The target was a phosphoesterase from Syntrophomonadaceae, possibly a single domain of a larger protein. The site in question combined a helical stretch with neighbouring strands and loops, and the binder was a nanobody. All the structures and binding effects below were computed, so however plausible they look, none was measured.

Target sequence: MKIAVTGDTHGQVDKILKAIKKQQVDVIIFTGDYVRDARFLEEKLQLPVFSVAGNCDARGEEQQERQIELAQKKFFVTHGHRLYVKRGLQSLYYRAQEVEAQVAIFGHTHTPFCQEVEGIWLINPGSPTYPRGLNPKETYVIINVENNRIFPMVLSLN

Starting nanobody: EVQLQASGGGFVQPGGSLRLSCAASGATLIVLASGWFRQAPGKEREFVSAISYSFFPFHYYADSVKGRFTISRDNSKNTVYLQMNSLRAEDTATYYCAWEFIDDSGDSRIYWGQGTQVTVSS

Here is the predicted structure of the unmutated complex.
Amino acid sequence: MKIAVTGDTHGQVDKILKAIKKQQVDVIIFTGDYVRDARFLEEKLQLPVFSVAGNCDARGEEQQERQIELAQKKFFVTHGHRLYVKRGLQSLYYRAQEVEAQVAIFGHTHTPFCQEVEGIWLINPGSPTYPRGLNPKETYVIINVENNRIFPMVLSLN
Amino acid sequence: EVQLQASGGGFVQPGGSLRLSCAASGATLIVLASGWFRQAPGKEREFVSAISYSFFPFHYYADSVKGRFTISRDNSKNTVYLQMNSLRAEDTATYYCAWEFIDDSGDSRIYWGQGTQVTVSS
Repeated sequence: MKIAVTGDTHGQVDKILKAIKKQQVDVIIFTGDYVRDARFLEEKLQLPVFSVAGNCDARGEEQQERQIELAQKKFFVTHGHRLYVKRGLQSLYYRAQEVEAQVAIFGHTHTPFCQEVEGIWLINPGSPTYPRGLNPKETYVIINVENNRIFPMVLSLN
Repeated sequence: EVQLQASGGGFVQPGGSLRLSCAASGATLIVLASGWFRQAPGKEREFVSAISYSFFPFHYYADSVKGRFTISRDNSKNTVYLQMNSLRAEDTATYYCAWEFIDDSGDSRIYWGQGTQVTVSS
């Protein structure tokens, strides 16, 4: 199974749409900001999109968190603003551990992050359009799940 | 006011080693990351390495330096280090440290050091 992860698009979707189309993925996970961008991707690509609401999305527009089973792996998905991910990943990690997820996907920081921490993958796709941080790059993530193993990769949109 | 003092540059032969240091002072803000960039004459500044200050610190490296350079930190001294081994002529550049801080509103600011020269030549 091949999963695309994106979010924090903030109304600019042309680059990420084109990049994901080339990847020929099975499903998209969208971390919020803006949920309407996730609906646009779903319409244009005709693929399932699992989205969560970000801090810039209207109240009630989408779920704040999701627990999703894909290829027999449990994914915890949140935008991360309610878990204070700009200040550190401790709350995110403990929340993922509490729900017994193998993968925690978050956004909000506009900075890519992709590391396995004590048995749990913590993955932030960054932003495909408004990157932040010391080394700002337009990014997204591809996760391959094969043979009961998880292979995430951060990709640059250049 | 945050001030960054970078040091440890110098002249070294190919295959040699140097350790860069960057100390931060005057900051009471939350640190998100510290890192190193380099700029050779006539070229754009490029990323070298960074370390995050999250619950689980992570180390990032440009592909050109992986396996040769090691970033580390000493929080008691507010200092980040770059250990540079197996140096090559293409590593010749001015090296700049950068520290990313965050305020309570969630906005980040990046502060830059003055740079330290690294010269790798026979």

Numbering runs straight along each chain, not by an antibody scheme. Every mutation was in the nanobody, and each variant was compared with the parent, meaning the best design up to then. The starting nanobody could not be placed on the target with any confidence.

Think of F58S, in CDR2, as a neutral mutation for predicted binding. The placement was uncertain with either phenylalanine or serine, so this said little about what the position needed. The parent stayed.

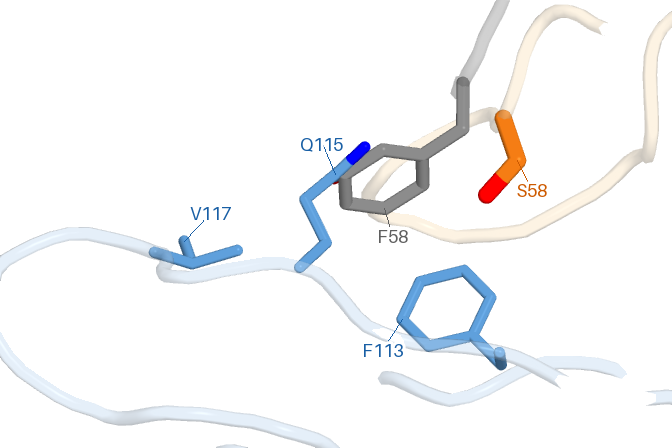
F58S near target F113, Q115 and V117, with the old side chain gray, the new one orange and the target's residues blue. These views use one predicted model apiece and draw its polar contacts as dashes; a bond that most other predictions lack is treated as absent in the text.

Binding-wise, F56I was predicted to leave things about unchanged. The new CDR2 isoleucine found no consistent partner on the target, and it was not kept.

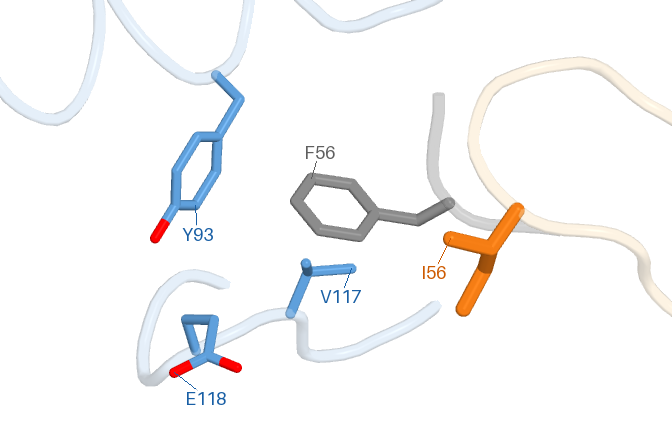
F56I, shown with target Y93, V117 and E118.

Set against the parent, G106D came out superior in predicted binding. Glycine had offered no side chain at this CDR3 position, whereas aspartate formed a salt bridge with target R87. Pairing opposite charges plausibly gave the previously ill-defined complex an anchor. This became the parent.

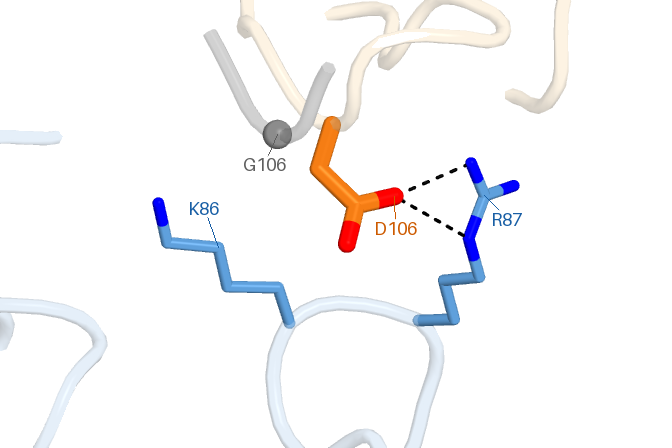
G106D, shown with target K86 and R87.

The computed verdict on F58Y was that it made little difference. Phenylalanine had rested against target F113 and Q115. Tyrosine lay against F113 and C114 and hydrogen-bonded to the C114 backbone. Elsewhere, binder F56 reached target L89, and D106 gained a backbone hydrogen bond to target K86. The added contacts brought no clear benefit, and the parent stayed.

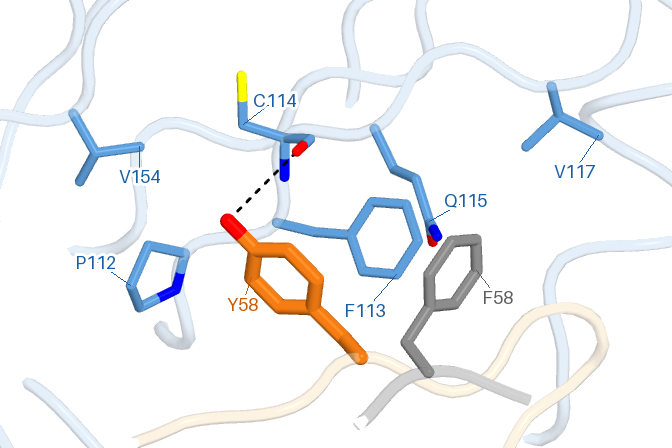
F58Y, shown with target P112, F113, C114, Q115, V117 and V154.

For I110W, the predicted binding call was much weaker than the parent. This CDR3 isoleucine had sat against target L134, and with tryptophan the nanobody no longer had a reliable placement. The large indole probably did not fit where a compact aliphatic side chain had. It was dropped.

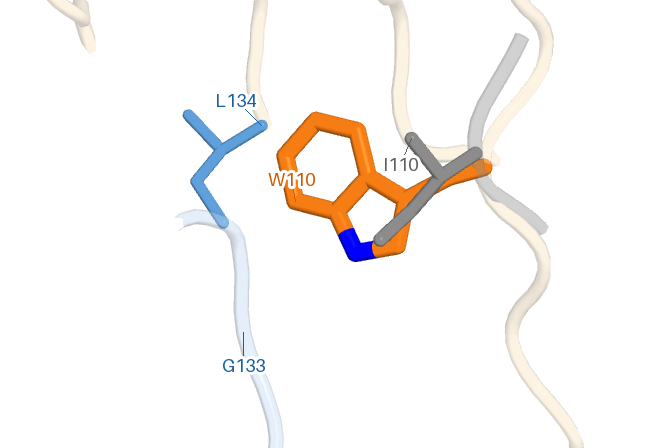
I110W, shown with target G133 and L134.

Looking at S54L, the prediction was favorable. Serine had made no lasting contact from this CDR2 position. Leucine nestled against target L89 and F113, and its backbone hydrogen-bonded to that of L89. Framework F37 also met target N135, and binder D104 gained a backbone hydrogen bond to target R87. Covering two hydrophobic side chains with a third likely helped seat the loop. S54L was carried forward.

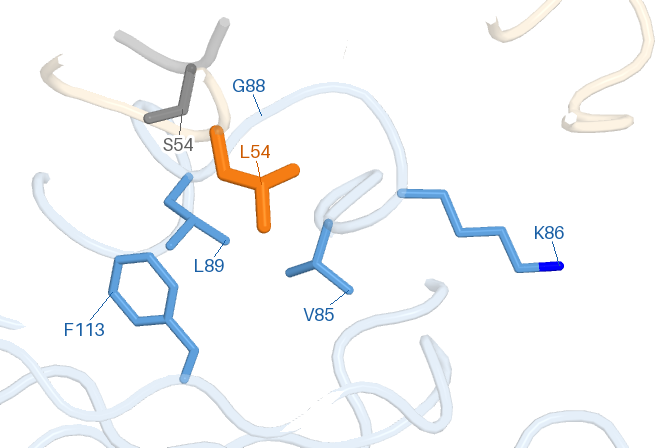
S54L, shown with target V85, K86, G88, L89 and F113.

F58V/I110L amounted to a large downgrade in predicted binding. Valine at 58 kept target Q115 but lost F113, while leucine at 110 still touched target L134. Losing the ring against F113 was a reasonable suspect, but the altered branching at 110 could also have mattered. Neither was kept.

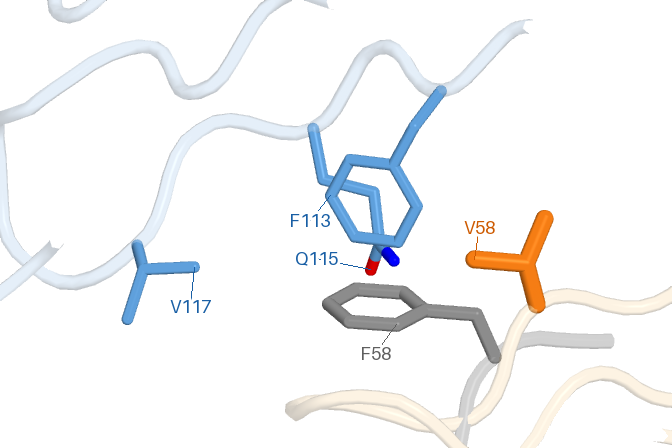
F58V, shown with target F113, Q115 and V117.

In binding terms, F58L was modelled as impaired. Leucine reached target F113 and Q115 just as phenylalanine had, although framework F37 lost touch with target N135. I would infer that, once the nanobody was docked, a flat ring suited this surface better than an aliphatic group. The parent stayed.

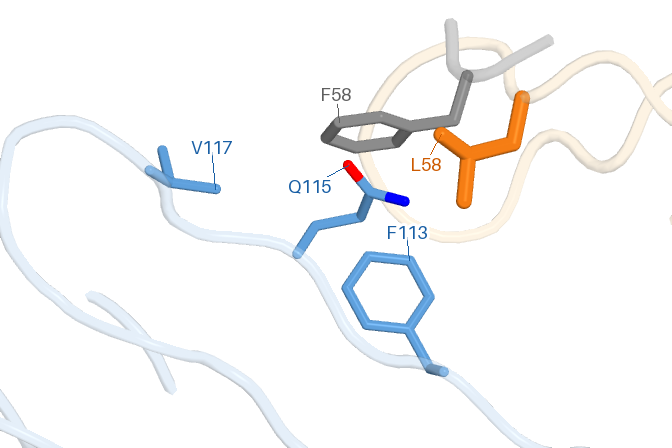
F58L, shown with target F113, Q115 and V117.

Compared with the parent, S52K/F56P was far inferior in predicted binding. In CDR2, S52 had only grazed target F113, and lysine instead hydrogen-bonded to the backbone of target P112. Proline kept the contact F56 had with target V117. However, the backbone hydrogen bonds from binder L54 to target L89 and from binder D104 to target R87 disappeared. Either the long lysine or the rigid proline may have shifted the loop, and both were discarded.

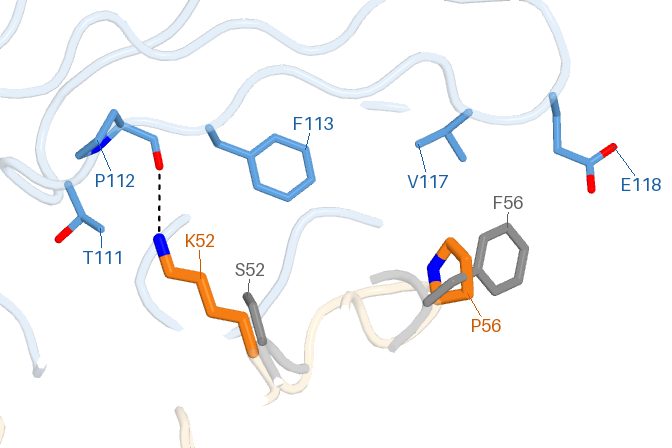
S52K/F56P, shown with target T111, P112, F113, V117 and E118.

The verdict on I30K/F55L was a predicted benefit. In CDR1, isoleucine had merely brushed target R87, whereas lysine hydrogen-bonded to its backbone. A lysine can donate to a backbone carbonyl even when the neighbouring side chain is also positive. In CDR2, leucine kept phenylalanine's contacts with target L89, Q90 and V117 but gave up Y93. The pair entered the parent together, so neither could be credited alone.

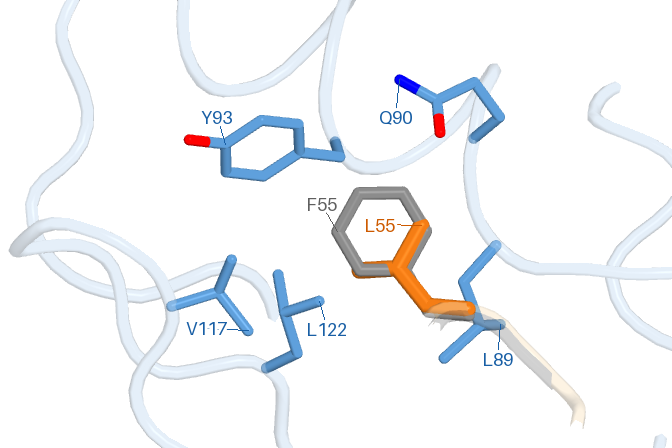
F55L, shown with target L89, Q90, Y93, V117 and L122.

With S34G, the call was weakened binding in the model. Both residues only skimmed target L134 from CDR1, but binder Y60 lost a hydrogen bond to target Q115. The effect may have been indirect, with glycine loosening the structure that supported the binding face. Serine stayed.

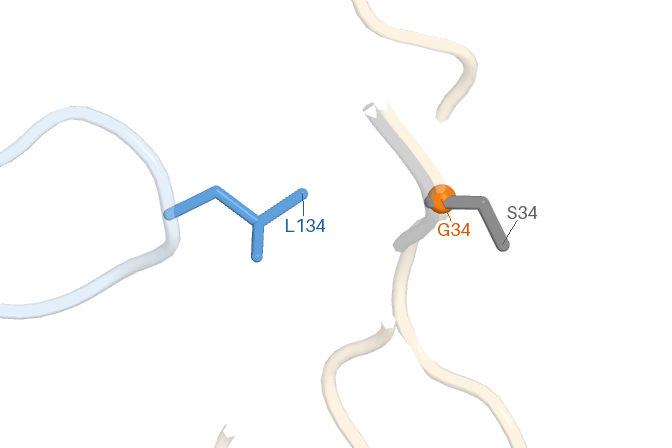
S34G, shown with target L134.

As for A98V/D106W, the binding prediction was strongly unfavorable. Valine, at the base of CDR3, made fuller contact with target L134 than alanine had. Tryptophan lay against target Y84 and R87 but could not replace aspartate's salt bridge, and binder D103 lost its backbone hydrogen bond to R87. Giving up that polar anchoring probably hurt, though valine may have contributed. The pair was dropped.

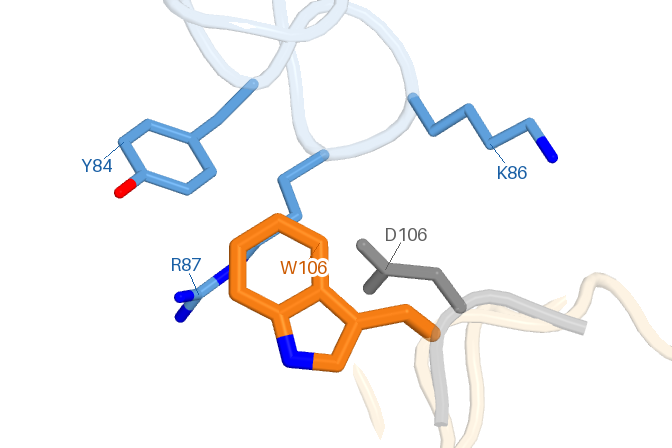
D106W, shown with target Y84, K86 and R87.

Think of P57D/F58Y as a predicted upgrade to binding. Neither proline nor aspartate at CDR2 position 57 held a contact with the target. Tyrosine kept the ring against target F113 and Q115, while binder F56 lost target V117. These contacts did not explain the gain. F58Y alone had been neutral in an earlier parent, which hinted at P57D or the combination, but P57D was never tested separately. Both were carried forward.

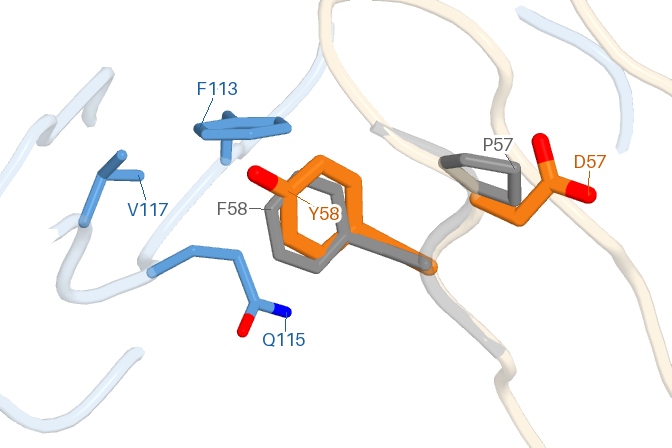
P57D/F58Y, shown with target F113, Q115 and V117.

Binding-wise, L32G was predicted to be severely impaired. This CDR1 leucine had only lightly touched target K86 and R87, and glycine lost even that. Binder K30 and D106 picked up contacts with R87 and K86 respectively, but binder Y58 came away from target F113. Leucine may have been supporting the loops more than gripping the target, and it was retained.

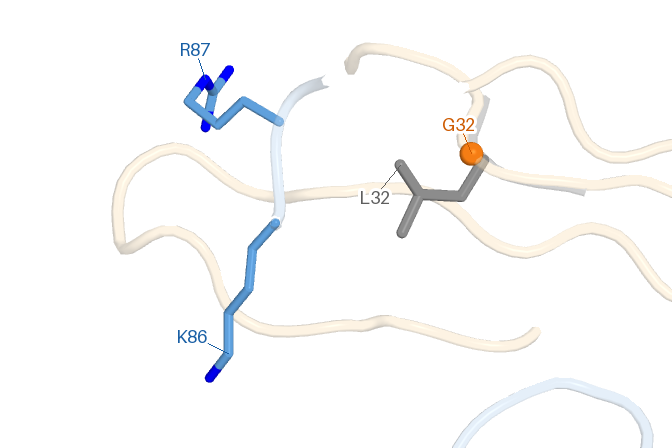
L32G, shown with target K86 and R87.

Set against the parent, L32F/L55I was computed to bind far worse. Phenylalanine pressed against target K86 and T109, and isoleucine added target Y93 and L122 to leucine's contacts. Binder F56 regained target V117, Y60 hydrogen-bonded to the target P112 backbone, and D106 made a backbone hydrogen bond to target K86. Against that, binder L54 lost its backbone bond to target L89, Y58 left Q115, and D106 no longer rested against R87. The new contacts seemed to come at the expense of better ones, though either mutation could have been responsible. Neither was kept.

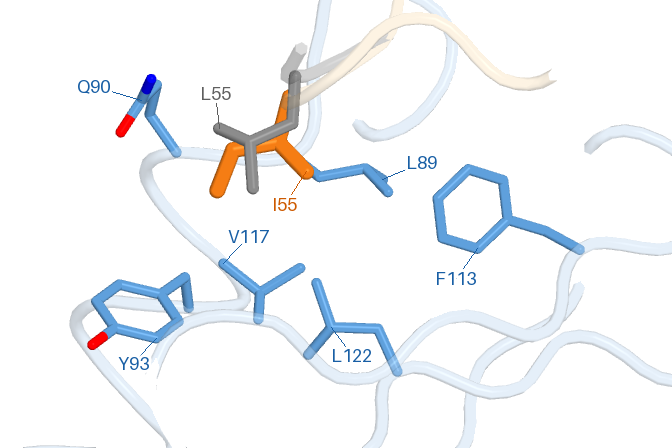
L55I, shown with target L89, Q90, Y93, F113, V117 and L122.

A98L was judged detrimental to predicted binding. Leucine made firm contact with target L134, which alanine had scarcely reached, so the contacts alone did not explain the loss. Valine here had also been part of a losing variant, suggesting little room for extra bulk. The parent stayed.

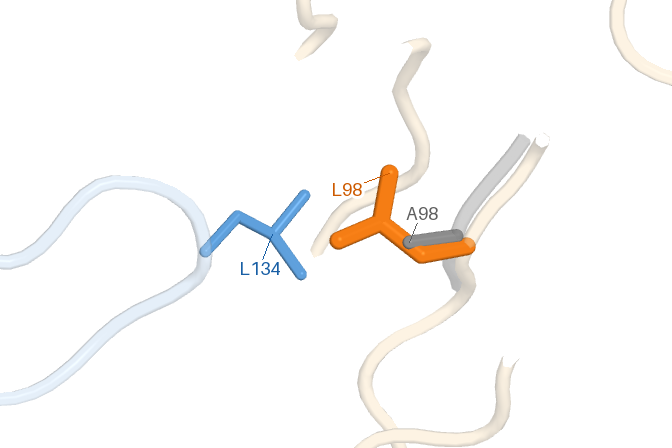
A98L, shown with target L134.

The best design overall therefore carried I30K/S54L/F55L/P57D/F58Y/G106D. Its predicted binding was far better than that of the start, and its interface was modelled with confidence.

Final nanobody: EVQLQASGGGFVQPGGSLRLSCAASGATLKVLASGWFRQAPGKEREFVSAISYLLFDYHYYADSVKGRFTISRDNSKNTVYLQMNSLRAEDTATYYCAWEFIDDSDDSRIYWGQGTQVTVSS

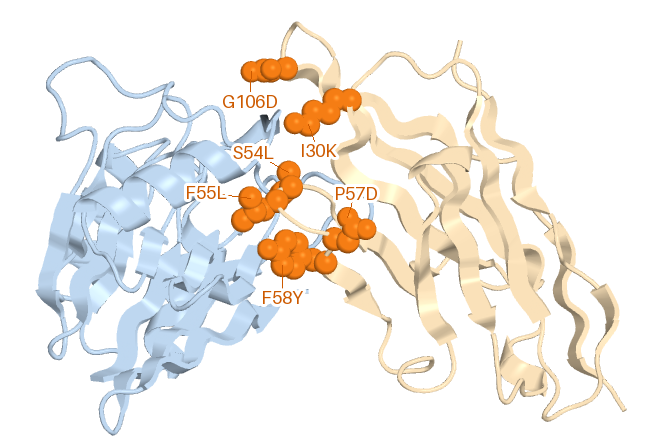
The whole final complex, with the target pale blue, the nanobody pale orange and the side chains that differ from the start as orange spheres.

The predictions favored a binder that held three parts of this target. Around target K86 and R87, they favored an acidic side chain at binder 106 for the salt bridge to R87. It was backed by hydrogen bonds from binder K30 and the D103 backbone, with I102 lying against both target residues.

Across target L89, Q90, F113, Q115 and V117, they favored leucines at binder 54 and 55 and an aromatic ring at 58, with the backbone bond between binder L54 and target L89 intact. Around target L134, the final model used binder A33, F37, E100 and a compact I110, while framework F47 met target N135.

The changes to avoid, by these predictions, were extra bulk at binder 98 or 110, an aliphatic residue at 58, glycine at 32 or 34, and probably removing the charge at 106. Extra contacts tended not to pay when the salt bridge or the L54 backbone bond was lost along the way.